How can a small protein grip a site that mixes greasy side chains with charged and polar groups? It must cover the first while leaving the second with partners or water. Here a 64-residue minibinder faces such a site on a biliverdin-producing heme oxygenase from Rhodobacterales.

Target: MMKTDFRHALRERTRTDHDLLDRMITTLDIAQLHDFRVFLQIHHCCFLVMQSRSLDQGLSTAPLSSMIDGLAMDLNIVSCNQSEIDLPIPSALDPLSIDYMVAGSRLGSKILYKRWSASTHPCVQRANTYFGQTSDPKLWSETCRALSAVPSGSERADIIVEDTKIQFQLFAAAFAKIVTAEDTLS

Starting binder: MTEEEAEDAAEKAVVYLLNAITSKDPDELKSKAKSILEELLKDVTPEEIIKMMENVIKDDFFLF

Modelled complex:
Amino acid sequence: MMKTDFRHALRERTRTDHDLLDRMITTLDIAQLHDFRVFLQIHHCCFLVMQSRSLDQGLSTAPLSSMIDGLAMDLNIVSCNQSEIDLPIPSALDPLSIDYMVAGSRLGSKILYKRWSASTHPCVQRANTYFGQTSDPKLWSETCRALSAVPSGSERADIIVEDTKIQFQLFAAAFAKIVTAEDTLS
Amino acid sequence: MTEEEAEDAAEKAVVYLLNAITSKDPDELKSKAKSILEELLKDVTPEEIIKMMENVIKDDFFLF
């Protein structure tokens, strides 16, 4: 257990939500066209919601916009389907919570890169914007530094924890709705 | 160095290496990671360094 460092407290207070979502998303084989489309749809619609509900500019404002644009480009290549998922719209989100989600997801995409890059499907190979985007190596460390400056017992700390859980739950809701829609179409 | 300092250094090295995967200048990022790992090796065994790096990947980043 970390003593007073909020960055590590945030990880532990949201660990259950984080682990659940990791297990759900890793059921997708992103080297395969169908699952790759699902992955892109989930991320595109969720990142749009997060962008729309940000209270203020943050460390991740520009990276998030770039990620959304990359997902949209790749969706155009692999699918004509629009992301029209009716998701619960959260209340306004603390920008540092969004920074944490974006920074962690961007690094996670580098871990997933090997799985995606192994694809033999021509459409998946061509849809290379989201996974191929360069990223700022300082985004994660700057986000962690900002989180550590938040006192663990503060009202803002509690808001960031709640907003982070809401964003994990948003992804889980998107996964459930998109996977259910695919089942009815197959 | 302290255990916390070693873990923070291992995390920074992982972040540089992951960002190198899609970097326009991957050699610069790899060099920064290499410098961190060389410093760690003065006080920490390779097995401990690998464990710390695995824990960062497993525990800190989102696999989505």

Every structure and outcome here is a computed view of the interface, not a lab result. Each round makes replacements in the binder and compares the variant with the baseline, the best design so far.

## Round 1

Q: In helix 3, I57 touches target I111 and D59 forms a salt bridge with target R15. Would ordering I57V+D59E give a better binder?

A: No, an equivalent one is predicted. Both contacts survive, probably because each side chain keeps its chemical character. The baseline stays.

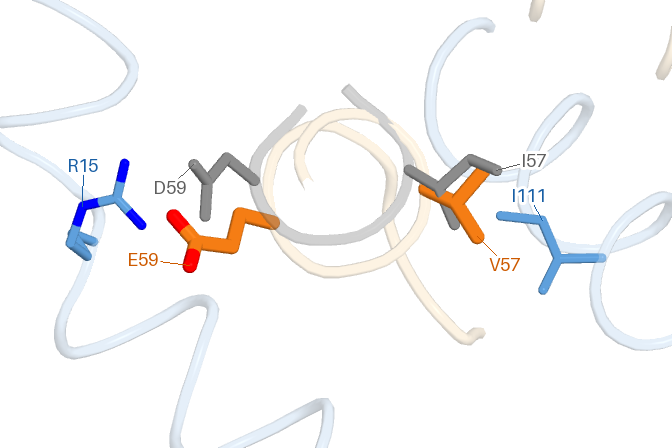
I57V+D59E beside target R15 and I111, with old side chains gray, new ones orange and target residues blue. Dashes in these pictures mark polar contacts in a single prediction; some don't hold up in repeat predictions, and the text doesn't count them.

## Round 2

Q: T22, in helix 1, hydrogen-bonds to target K110 and the Q133 backbone, and rests against K110, Y113 and G132. How does T22S affect complex formation?

A: It is predicted to be disfavoured. Serine keeps the hydrogen bonds but loses the packing against K110, suggesting that threonine's methyl group matters.

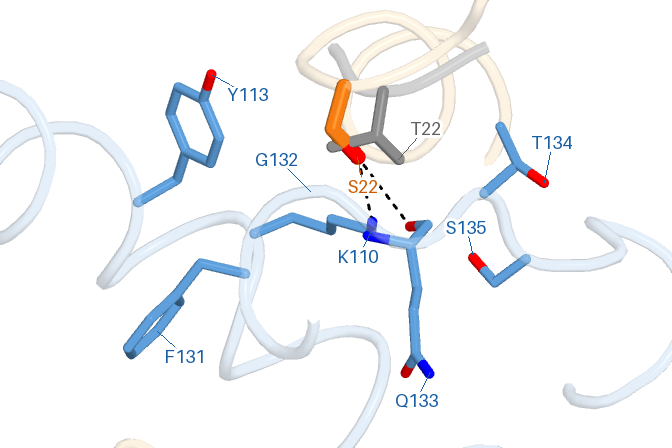
T22S with target K110, Y113, G132 and Q133.

## Round 3

Q: L18, in helix 1, lies against target L107, K110 and I111. Would L18P bind better or worse?

A: Far worse, by prediction, and no reliable placement emerges. Proline lacks a backbone NH, so it probably disrupts the helix while also removing leucine's hydrophobic cover.

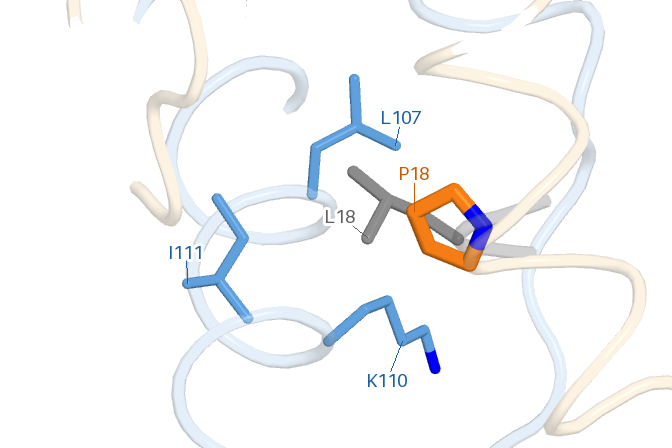
L18P laid onto the baseline pose, with target L107, K110 and I111.

## Round 4

Q: V15, in helix 1, nestles among target L107, P137 and W140. Is V15I worth ordering?

A: No, a far worse binder is predicted. Isoleucine retains only W140, and binder E11, Y16 and L18 also lose contacts, although N19 gains a hydrogen bond to target K110. The extra carbon may wedge the helix out of a snug fit.

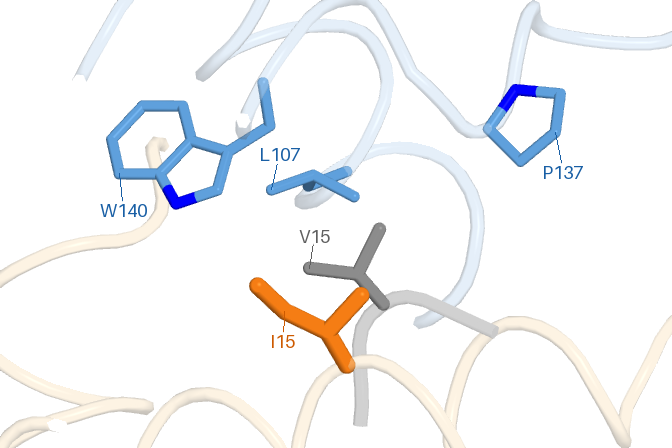
V15I with target L107, P137 and W140.

## Round 5

Q: N19, in helix 1, hydrogen-bonds to target S135 and touches P137. The terminal F64 contacts target L21, I25, M101, F168 and F171, and its backbone bonds to S105. What does N19S+F64Q do to complex formation?

A: It is predicted to be favoured, and this becomes the baseline. S19 bonds to the target's S135 backbone and sits against S135 and P137. Q64 shifts to target D22 and I111, while binder L63 moves toward target L21, H43 and F171. This round cannot assign credit to either replacement.

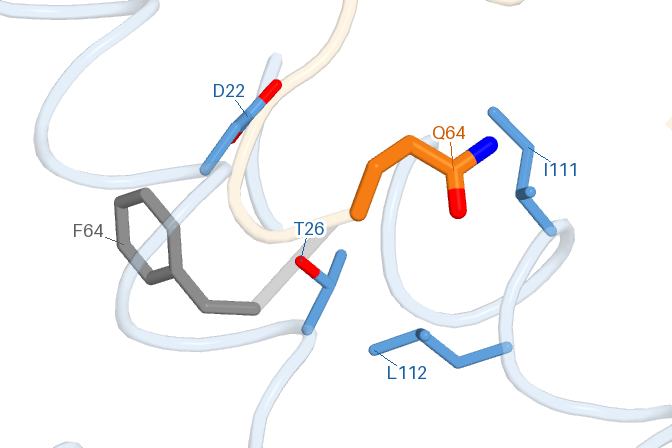
F64Q, with the old binder laid onto the new pose, near target D22, I111 and L112.

## Round 6

Q: Y16, in helix 1, touches target P137, and S19 meets S135 and P137. Would Y16E+S19R bind better or worse?

A: The prediction is far worse, with no dependable pose. Losing the ring against proline or crowding in an arginine could each be responsible.

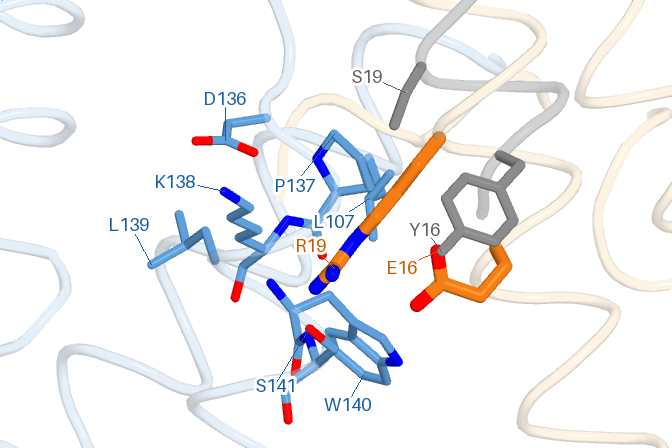
Y16E+S19R laid onto the baseline pose, with target L107, D136, P137 and W140.

## Round 7

Q: D59 pairs with target R15. Would ordering D59S give a better binder?

A: No, an equivalent one is expected, so the baseline stays. Serine only grazes target R11, R15 and H18, suggesting that the salt bridge is dispensable.

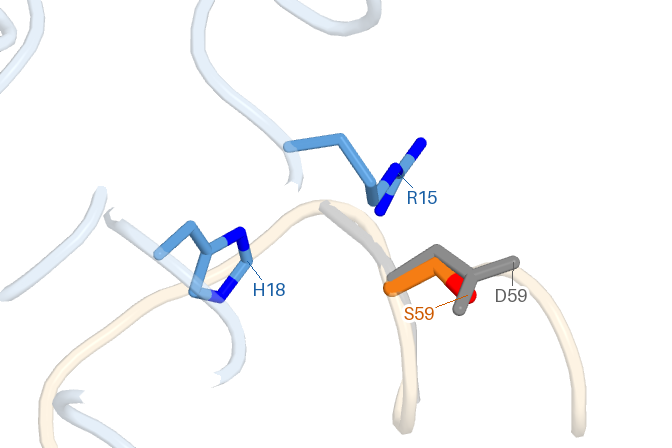
D59S with target R15 and H18.

## Round 8

Q: E7, in helix 1, pairs with target K3. F61, in the tail loop, contacts target L107, I111 and W140, and its backbone bonds to H18. How does E7D+F61Y affect complex formation?

A: It is predicted to be essentially unaffected. D7 has no lasting partner, and Y61 moves to target R11. Binder F62 takes over H18 and W140 while losing M101 and its G104 backbone bond, a rearrangement that may compensate.

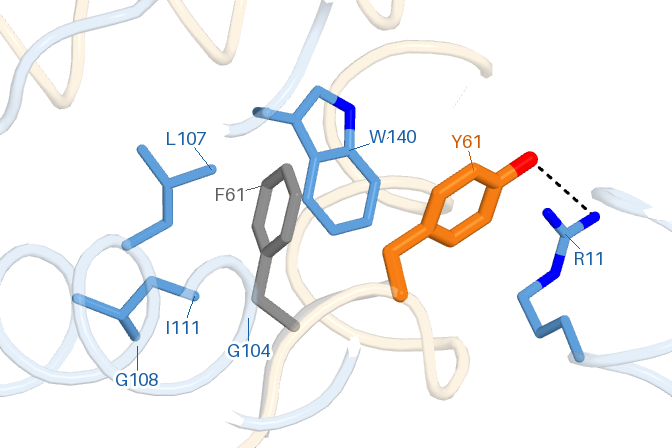
F61Y with target R11, L107, I111 and W140.

## Round 9

Q: With F61 still against target L107, I111 and W140, would F61W bind better or worse?

A: Worse, by prediction. Tryptophan keeps those partners, but binder L63 shifts from target L21, H43 and F171 to D22, I111 and L112. The larger ring may displace the tail.

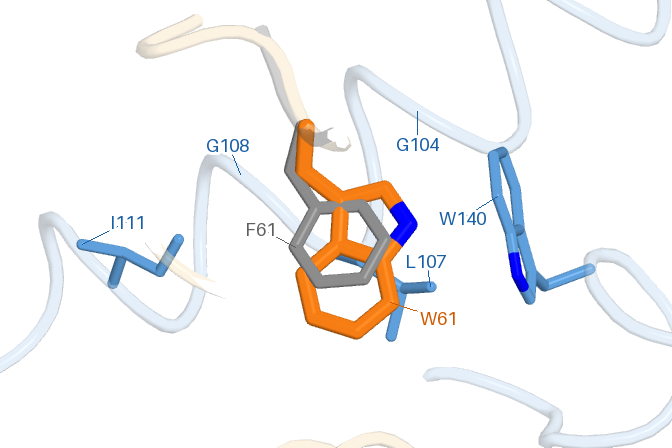
F61W with target L107, I111 and W140.

## Round 10

Q: Q64 touches target I111, and its backbone bonds to D22. Would ordering Q64F give a better binder?

A: No, an equivalent one is predicted, and Q64 stays. Phenylalanine regains its original hydrophobic contacts, but displaces binder L63 from some of them. This points to N19S as the main source of the gain in round 5.

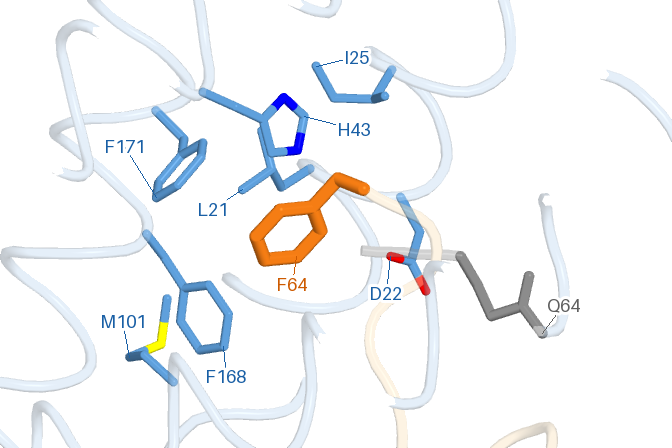
Q64F, with the old binder laid onto the new pose, near target L21, I25, M101, F168 and F171.

## Round 11

Q: D59 still forms its salt bridge with target R15. What does D59N do to complex formation?

A: It is predicted to be favoured, making this the new baseline. N59 only brushes target R15 and H18, while binder E11 gains a salt bridge with target R11, and binder D60 and F62 add packing. Neighbours may settle better, but removing the charge is not a sufficient explanation, since serine brings no gain.

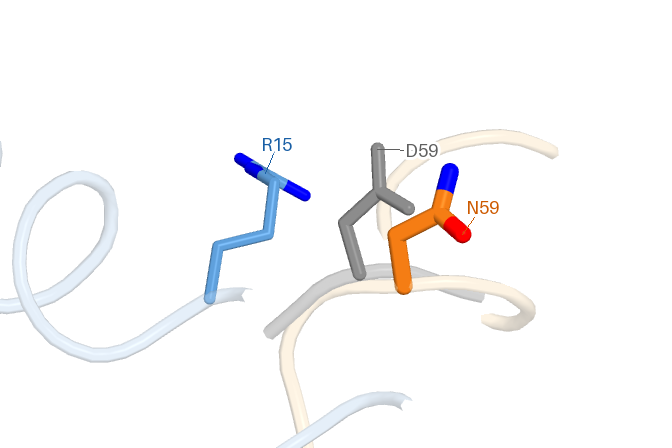
D59N beside target R15.

## Round 12

Q: E4, in helix 1, touches target H8 and lies near the like-charged D5. The backbone of tail residue L63 bonds to target D22. Would E4D+L63F bind better or worse?

A: Neither; the prediction is about the same. D4 has no stable contact, while F63 keeps the bond and reaches target L21, I25, H43, S105 and F171. Binder E11 and D60 lose contacts, possibly offsetting this.

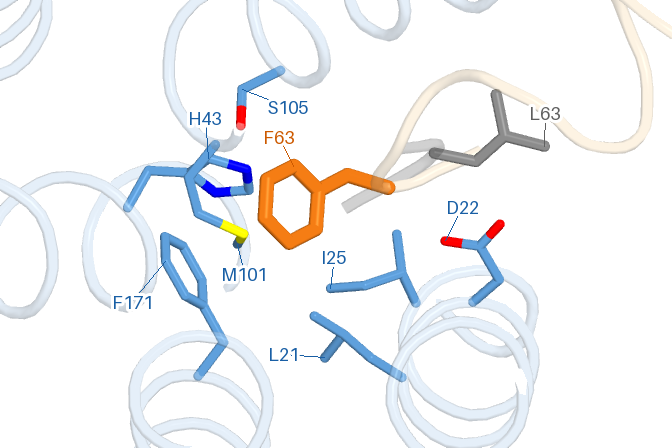
L63F with target L21, D22, I25, H43 and F171.

## Round 13

Q: L63 still meets target D22 through its backbone. Is L63F alone worth ordering?

A: No, an equivalent binder is expected. The ring makes the same new contacts without those losses, so filling this pocket appears to add little.

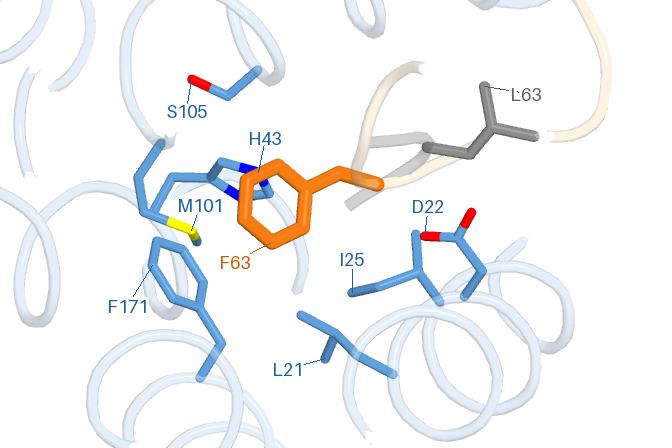
L63F alone with target L21, I25, H43, S105 and F171.

## Round 14

Q: In the tail, F62 sits among target H18, Y100, M101, G104, S105 and F168, with a backbone bond to G104. Q64 now only skims target D22 and L112. How does F62S+Q64Y affect complex formation?

A: It is predicted to be disfavoured. S62 bonds to target D22, the Y64 backbone bonds to target H43, and binder F61 loses H18 and I111. Emptying the pocket around F62 is a plausible cause, though neither replacement is tested alone.

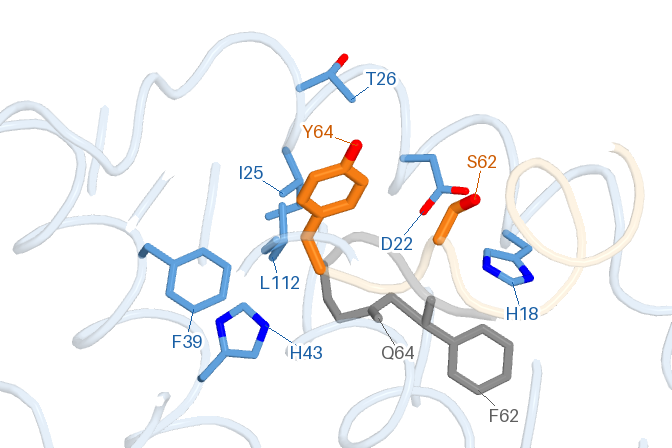
F62S+Q64Y with target H18, D22 and H43.

## Round 15

Q: L29, in helix 2, makes only glancing contact with target P137. Would L29E bind better or worse?

A: Neither, by prediction. Glutamate rests against P137, and binder S19 loses its packing against target S135. This position is probably peripheral enough to tolerate a charge.

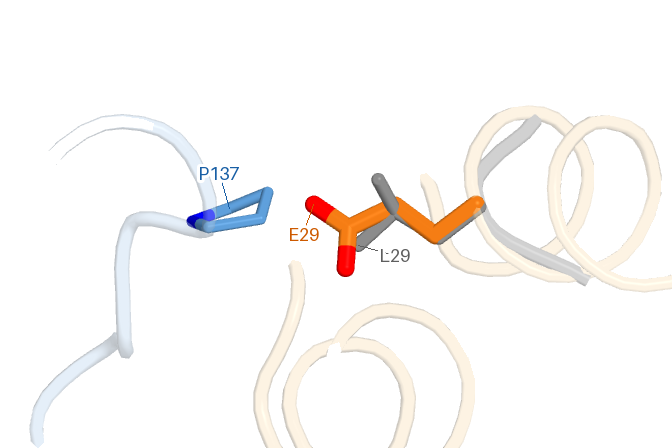
L29E beside target P137.

## Round 16

Q: S19 bonds to the target's S135 backbone and adjoins P137. Would ordering S19Y give a better binder?

A: No, a worse one is predicted. Tyrosine spreads over target L107, S135, D136 and P137 and bonds to the D136 backbone, but binder V15 loses P137. Bulk here probably pushes the helix away.

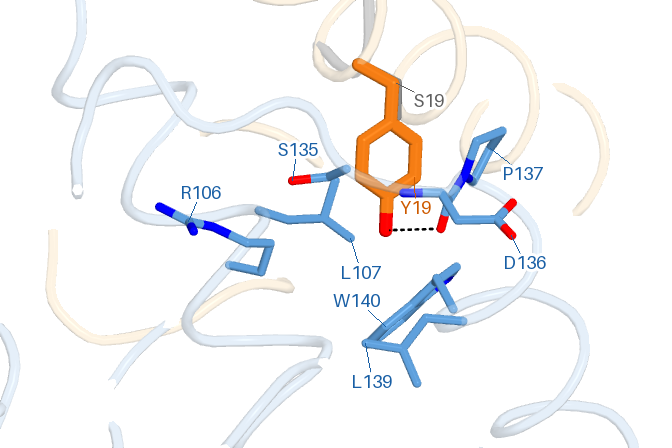
S19Y with target L107, S135, D136 and P137.

## Round 17

Q: Q64 lightly contacts target D22 and L112. What does Q64N do to complex formation?

A: No real change is predicted. N64 reaches target L21 and F171, with backbone bonds to H43 and S105. The terminus seems to have several comparable arrangements.

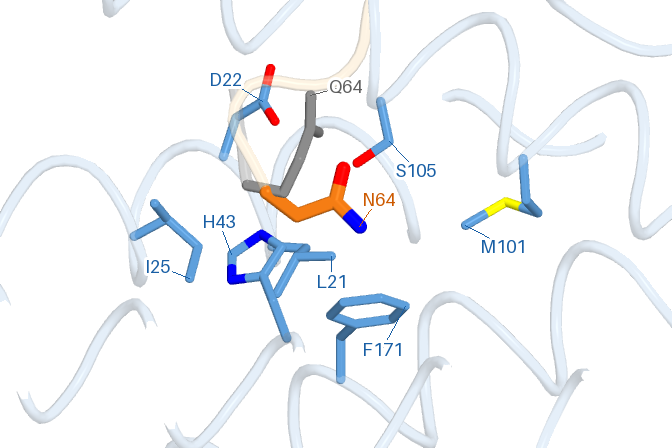
Q64N with target L21, H43, S105 and F171.

## What the target wants

The best design is the round 11 baseline, N19S+D59N+F64Q, predicted to bind far better than the start.

Final binder: MTEEEAEDAAEKAVVYLLSAITSKDPDELKSKAKSILEELLKDVTPEEIIKMMENVIKNDFFLQ

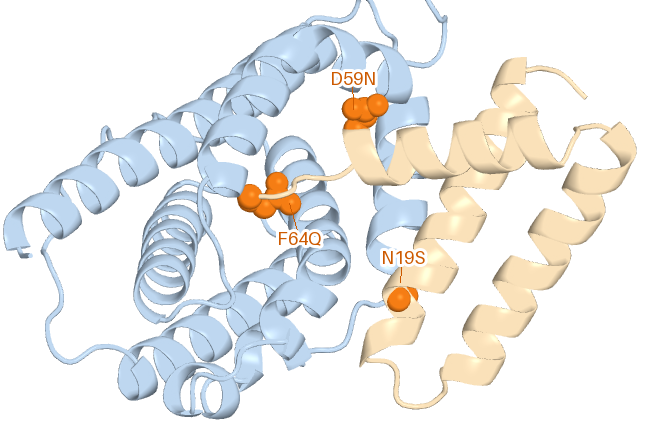
The final complex, with the target pale blue, the binder pale orange and side chains that differ from the start as orange spheres.

The predictions favour a close-fitting helix 1: V15 among target L107, P137 and W140, hydrophobic L18 against target L107 and I111, small polar S19 by target S135, and T22 offering both hydroxyl and methyl to target K110. Binder E11 and D60 supply acids for the target's arginines, while neutral asparagine does best at binder position 59.

In the tail, they favour keeping F61 against target I111 and W140, and F62 near target M101 and G104. Binder positions 63 and 64 are more permissive, and extra contacts there bring no predicted gain. The changes to avoid are added bulk at binder positions 15 and 19, tryptophan at 61, proline at 18, serine at 22 and, less certainly, losing the ring at 62.